Side-chain recognition between an antibody Fv and a Mesorhizobium DUF982 protein

The target is a DUF982 domain-containing protein from Mesorhizobium, possibly a single domain of it: MAFAFSHLQSWRAIKMAAFIPITVYLNHKPTVVASIADAGTALQQPWPLMEKPSRLEAIRMIEECLAGHCSLQAAFAAFKAAASEQGLLK

The starting design pairs a heavy chain (HC) with a light chain (LC): VH: QVQLKESGPGLVAPSQSLSITCTVSGFKLISNAVSWIRQPPGKGLEWLGVILTSGRTHYNSAFLSRLSISKDNSKSQVFLKMNSLQTDDTAIYYCVRVKLTELDVWGAGTTVTVSS VL: DVLMTQTPLSLPVSLGDQASISCRSSQSLLSNNGNTGLEWYLQKPGQSPQLLIYKASNRASGVPDRFSGSGSGTDFTLKINRVEAEDLGLYYCFQTVQSPRTFGGGTKLEIK

Folding the sequences together gives this model.
């Protein structure tokens, strides 16, 4: 839908598009993760393996984002990797 | 259940250092950050700083030169150290679990009185 | 630093009244992650503060639905639909968008 893609919308969409919403299955329940805060909320739920280094790294990176000190792309990548490793993406 | 318990010196002389230990249970310090908040008598809440799961800290700039927060993940302890105490540092000191941004579980607080 | 201004400083009410507490920030509290970083805390007499509201309008677990938060940008309101005795105490707004994190000056909800 090109006319809604003004140059200002393009800049915002590029930042938001670096984070493509994903669905994670926590406690047998689909949960849409569309933001860093959503990823943080998902990490606060019980995961199959709570002490996995990848999950702990995702937590660390999201905390720094919430404190204003991160790359959103790197934080989401860490979240996706942790979720994928534990079978939560599909 | 999640609990945080502060243990401090009670009374401290001016110009001395404050050390408070926060012992946590029901969660791991590698999973949640811990923040320190204080409340002077009859006054409002004042955010002092936070220690993140990684061990990285962020401090209130008003205290940056004299405040140190550290932790021992294996002992489930968080430490507050504040140097060069003055009488206006008299307050109740709280350690608090940070969920994402929200301060969801508070310790009961420990009263520190700075008096000569 | 983000200045948080609460009004009123003291709010006398009768039980069953609606109460409304205002919080205004010196900067927008819309964070880069799309959330509004505004929280409300209640400190009952003799107790530690407790979380009431996060993200401007979400009630924390166990908080009665007579509490509601609203607002965006720089202007926020906490409403208590029918004040009960257990609601009395000090209310604080808190911003989580910038370091240092900062509280409002507090509002004392008390009986007329």

Residues are numbered sequentially along each chain, not by an antibody convention. Structures and effects on binding are all predicted by a model, not measured.

The starting Fv rests on a mostly helical surface. In CDR-H2, HC Leu52, Thr53 and Ser54 cover target Arg60, Glu63 and Glu64, HC Arg56 pairs with that Glu64, and HC His58 meets target His69. From CDR-H3, HC Lys99 and Leu100 lie against the patch around target Gln44.

1. The first mutant swaps HC Leu100, which contacts target Gly40, Thr41, Gln44 and Leu66, to Lys. It underperforms the starting design in silico. No reliable binding mode emerges, probably because this uncharged patch offers nothing to compensate a buried charge.

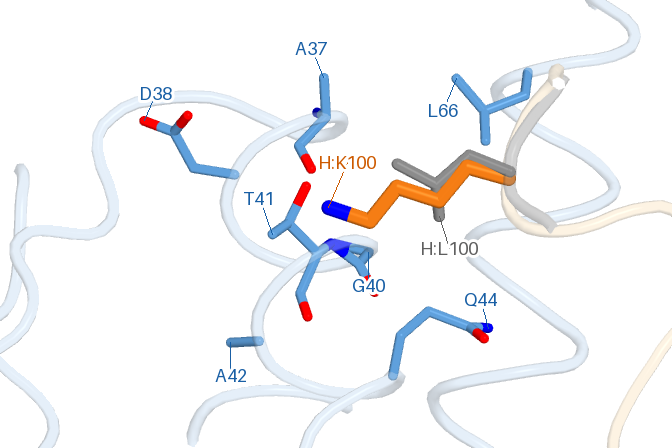
HC Leu100 to Lys, overlaid on the earlier pose near target Gly40, Thr41, Gln44 and Leu66, with the old side chain gray, the new orange and the target blue. Each close-up shows one of several predicted models, with close polar atoms joined by dashes; the text counts only contacts that most of the models share.

2. HC Asn32, which grazes target Gln44 and Glu63, goes to Ser. The swap is predicted to be deleterious, and the Fv's placement becomes uncertain. Serine may be too short to reach a polar partner.

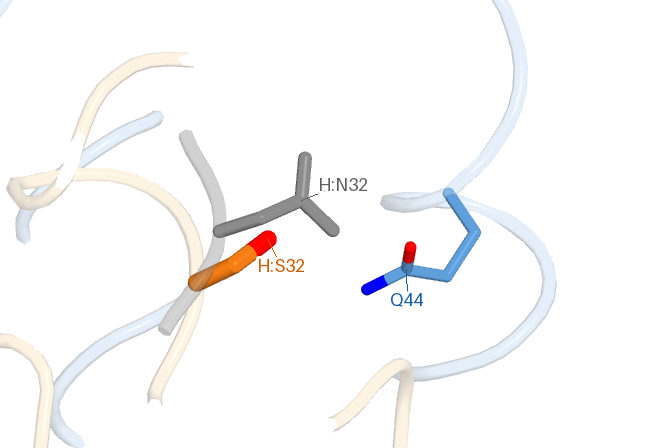
HC Asn32 to Ser beside target Gln44.

3. HC His58, lying against target His69, becomes Thr. This mutant is superior by the score and becomes the current lead. Thr58 makes no lasting contact, while HC Leu100 gains target Ala37 and HC Leu52 loses target Glu64. These changes do not readily explain the gain.

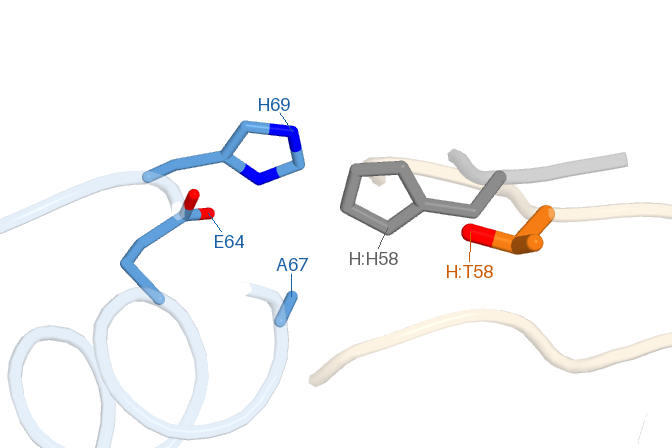
HC His58 to Thr near target Glu64, Ala67 and His69.

4. HC Arg56, salt-bridged to target Glu64, is swapped to Ser. The change is predicted to diminish binding. The model settles on no clear pose, plausibly because serine has neither the reach nor the charge for that pairing.

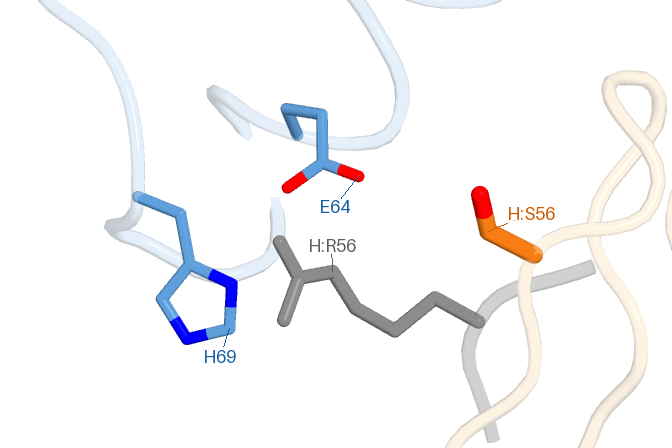
HC Arg56 to Ser near target Glu64 and His69.

5. Four swaps come together: HC Ser31 to Asn, HC Thr53 to Arg, HC Leu100 to Ile and LC Asn35 to Asp. Ser31 skims target Gln44, Arg55, Leu56 and Ile59, and Thr53 hydrogen-bonds to target Glu63. Leu100 contacts target Ala37, Gly40 and Leu66, while Asn35 brushes that Ala37. The set is predicted to be neutral and is not kept. In a shifted pose, Arg53 salt-bridges target Glu63, Ile100 trades target Leu66 for Gln44, and Asn31 holds no contact. Asp35 hydrogen-bonds to target Ser35 but approaches the like charge of target Asp38, so gains and costs may cancel.

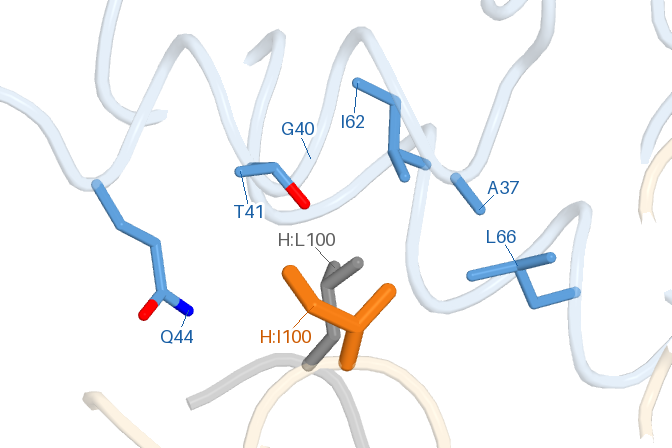
HC Leu100 to Ile among target Ala37, Gly40, Gln44 and Leu66.

6. HC Arg56, still paired with target Glu64, now goes to Gln. The mutant underperforms the current lead by a wide margin in silico, with no dependable pose. Two neutral replacements, one short and one long, suggest that the positive charge matters at this stage.

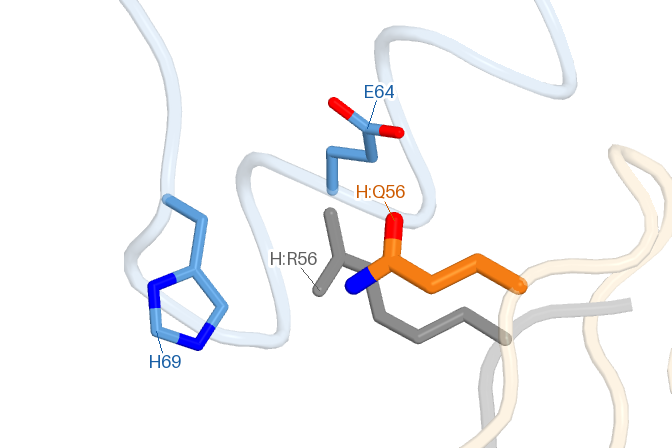
HC Arg56 to Gln near target Glu64 and His69.

7. HC Ser31, in marginal contact with target Gln44, Arg55, Leu56 and Ile59, becomes Arg. The result is inferior by the score, and its docking is unresolved. A cation may sit poorly beside the target's Arg55 and aliphatic side chains.

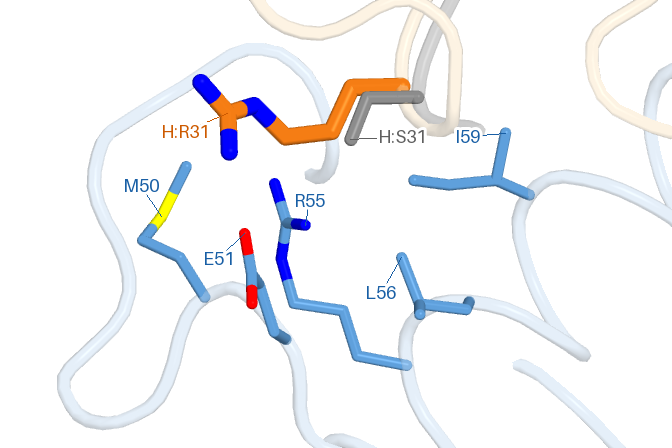
HC Ser31 to Arg near target Arg55, Leu56 and Ile59.

8. The same lightly engaged HC Ser31 is swapped to Phe. This is predicted to boost binding greatly, and the mutant becomes the current lead. The ring nestles against target Met50, Glu51 and Leu56, and HC Lys28 also reaches that Glu51. Phenylalanine probably buries nonpolar surface that Ser, Asn and Arg suit less well.

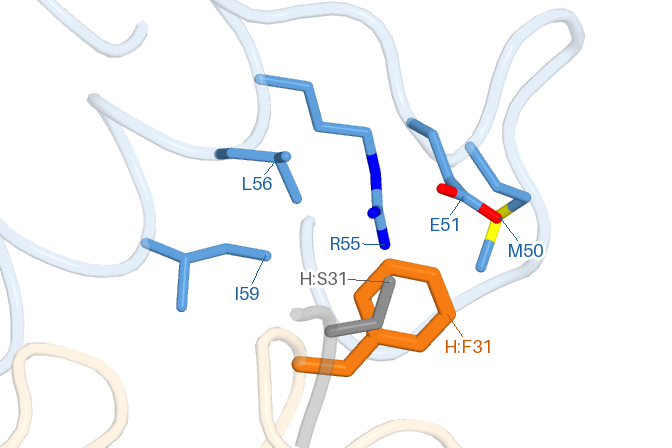
HC Ser31 to Phe beside target Met50, Glu51 and Leu56.

9. HC Asn32, now hydrogen-bonded to target Gln44, goes to Gln. The swap is predicted to be neutral, so Asn stays. The hydrogen bond survives, suggesting that either amide can span a gap that serine may not.

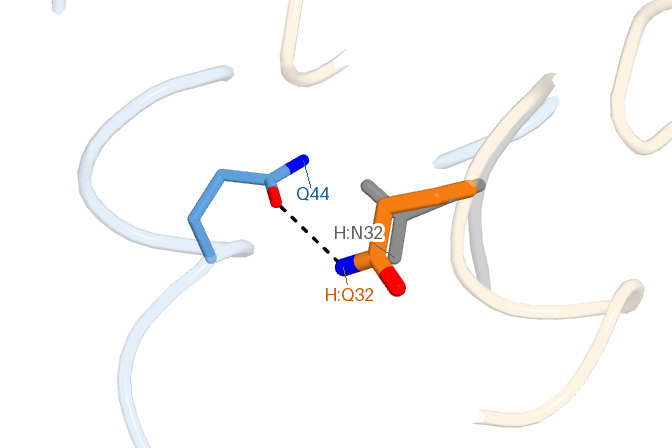
HC Asn32 to Gln beside target Gln44.

10. LC Ala56, which has no regular partner on the target, becomes Val. The mutant matches the current lead in silico and is set aside. Valine also stays clear of the interface, which likely explains the indifference.

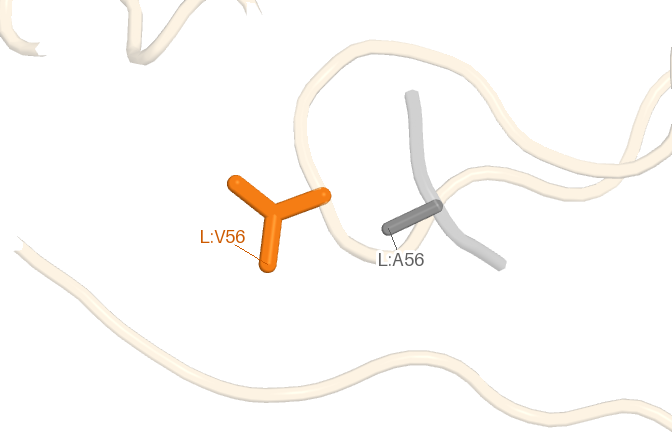
LC Ala56 to Val, with no target residue close enough to draw.

11. This mutant combines HC Thr58 to Tyr, LC Asn32 to Ile, LC Asn33 to Asp and LC Ser99 to Ile. Of the old residues, only Asn33 keeps even a faint contact, with target Leu66. The combination outperforms the current lead in silico and replaces it. Tyr58 hydrogen-bonds to target Glu64 and lies against target Ala67 and His69. Asp33 accepts hydrogen bonds from the backbone of target Ile36 and Ala37, at a helix start where a carboxylate is typically welcome. Ile99 covers target Ala67, while Ile32 remains unengaged. HC Thr101 and LC Arg101 also pick up target Leu66. The broader interface probably helps, though no single swap can be credited.

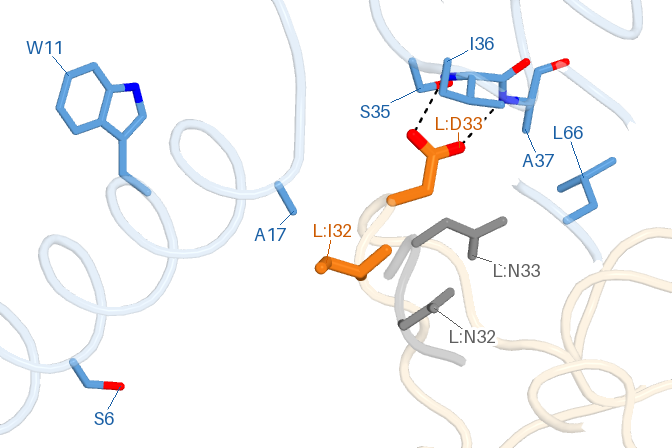
LC Asn33 to Asp and LC Asn32 to Ile near target Ser35, Ile36 and Ala37.

12. The next swaps are HC Leu52 to Ser, HC Arg56 to Leu, HC Tyr58 to Trp and HC Thr101 to Arg. Leu52 rests on target Glu63 and Thr101 on target Leu66. Arg56 now only grazes target Glu64, which Tyr58 engages along with target Ala67 and His69. The set is predicted to be strongly deleterious, and no convincing complex forms. Lost packing, crowding or misplaced charge could each contribute.

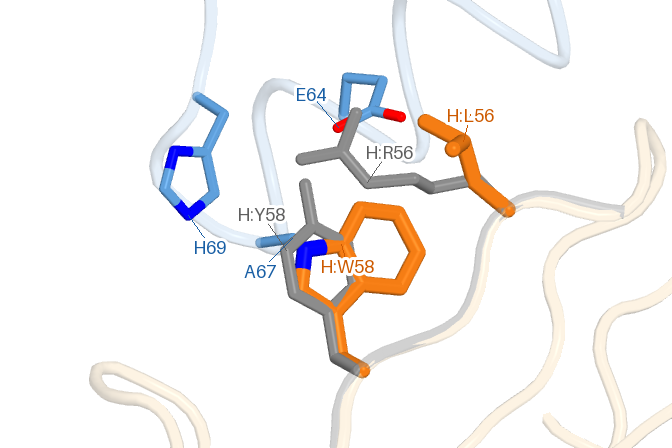
HC Tyr58 to Trp and HC Arg56 to Leu, overlaid on the earlier pose near target Glu64, Ala67 and His69.

13. HC Tyr58, spanning target Glu64, Ala67 and His69, goes to Asn alone. The mutant is inferior by the score. Asn58 keeps none of those contacts, and HC Leu100 and Thr101 lose target Gly40, Thr41 and Leu66, although a few contacts appear elsewhere. Tyrosine's reach and hydroxyl evidently contribute in this setting.

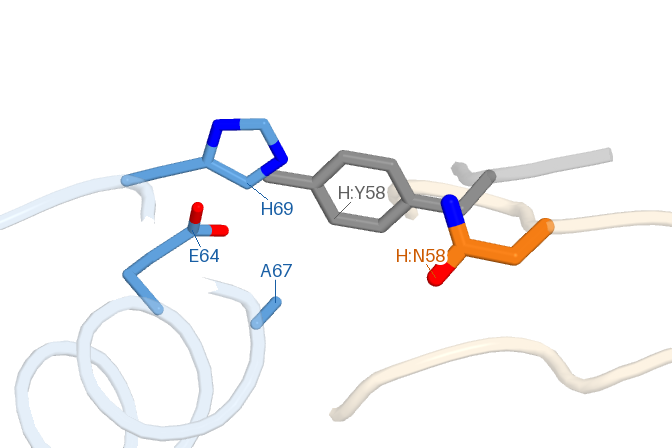
HC Tyr58 to Asn near target Glu64, Ala67 and His69.

14. HC Phe31 to Tyr is combined with HC Leu52 to Ala, LC Ile32 to Glu and LC Ile99 to Val. Phe31 contacts target Met50, Glu51 and Leu56, Leu52 meets target Glu63, Ile32 is free, and Ile99 touches target Ala67. Together the swaps are predicted to diminish binding. Tyr31 retains its neighbors and adds a hydrogen bond to target Glu51, and Val99 retains target Ala67. Glu32 skims target Lys15 and Leu72, while Ala52 scarcely reaches target Glu63. Thinner packing at HC 52 is one possible cause, but it is not isolated.

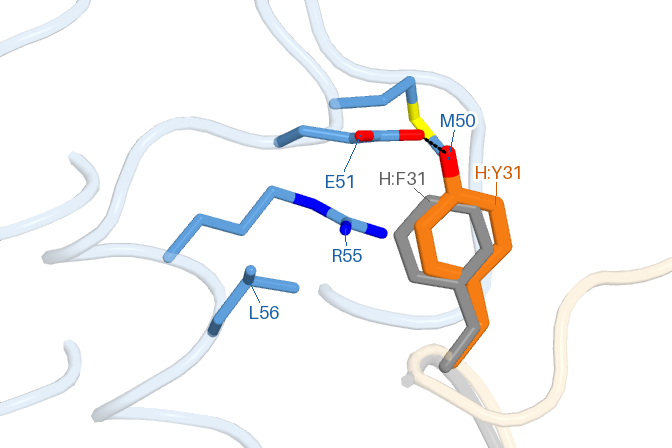
HC Phe31 to Tyr beside target Met50, Glu51 and Leu56.

15. HC Thr101, against target Leu66, becomes Leu. The mutant is level with the current lead by the score, and Thr is retained. Leu101 keeps the same partner and HC Leu100 gains target Gln44, so the extra bulk seems tolerated without adding much.

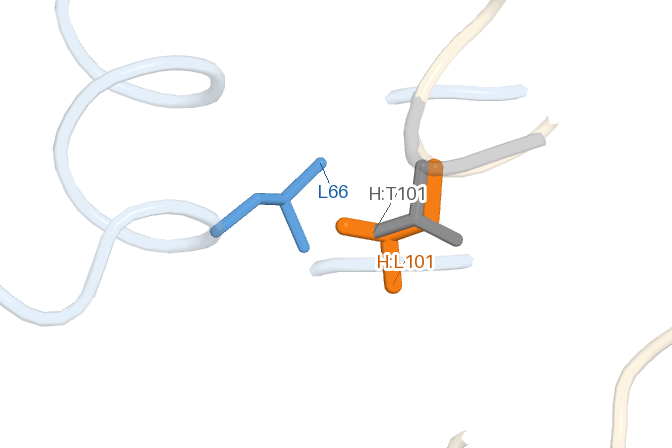
HC Thr101 to Leu beside target Leu66.

The best design is mutant 11, which far outperforms the start in silico and has a confidently predicted interface. It carries HC Phe31 and Tyr58 with LC Ile32, Asp33 and Ile99: VH: QVQLKESGPGLVAPSQSLSITCTVSGFKLIFNAVSWIRQPPGKGLEWLGVILTSGRTYYNSAFLSRLSISKDNSKSQVFLKMNSLQTDDTAIYYCVRVKLTELDVWGAGTTVTVSS VL: DVLMTQTPLSLPVSLGDQASISCRSSQSLLSIDGNTGLEWYLQKPGQSPQLLIYKASNRASGVPDRFSGSGSGTDFTLKINRVEAEDLGLYYCFQTVQIPRTFGGGTKLEIK

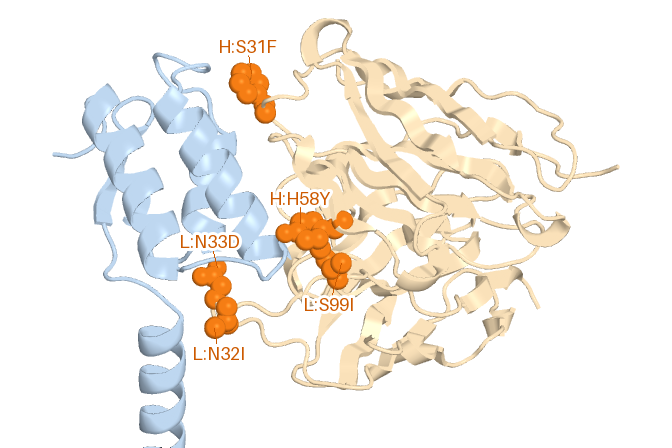
The final complex, with the target pale blue, the binder pale orange and side chains that differ from the start as orange spheres.

For this target, the predictions favor an aromatic ring at HC 31 against target Met50 and Leu56, and a tyrosine at HC 58 across target Glu64, Ala67 and His69. They favor an amide at HC 32 for target Gln44 and an aliphatic side chain at HC 100 by target Gly40 and Leu66. HC Leu52 and Thr53 hold target Glu63. LC Asp33 at the helix start and LC Ile99 on target Ala67 extend the modelled interface, though their support comes only from a combined mutant. The swaps to avoid are those that put positive charge at HC 31 or 100, shorten HC 32 or 58, or neutralize HC Arg56, although its salt bridge fades in the final design.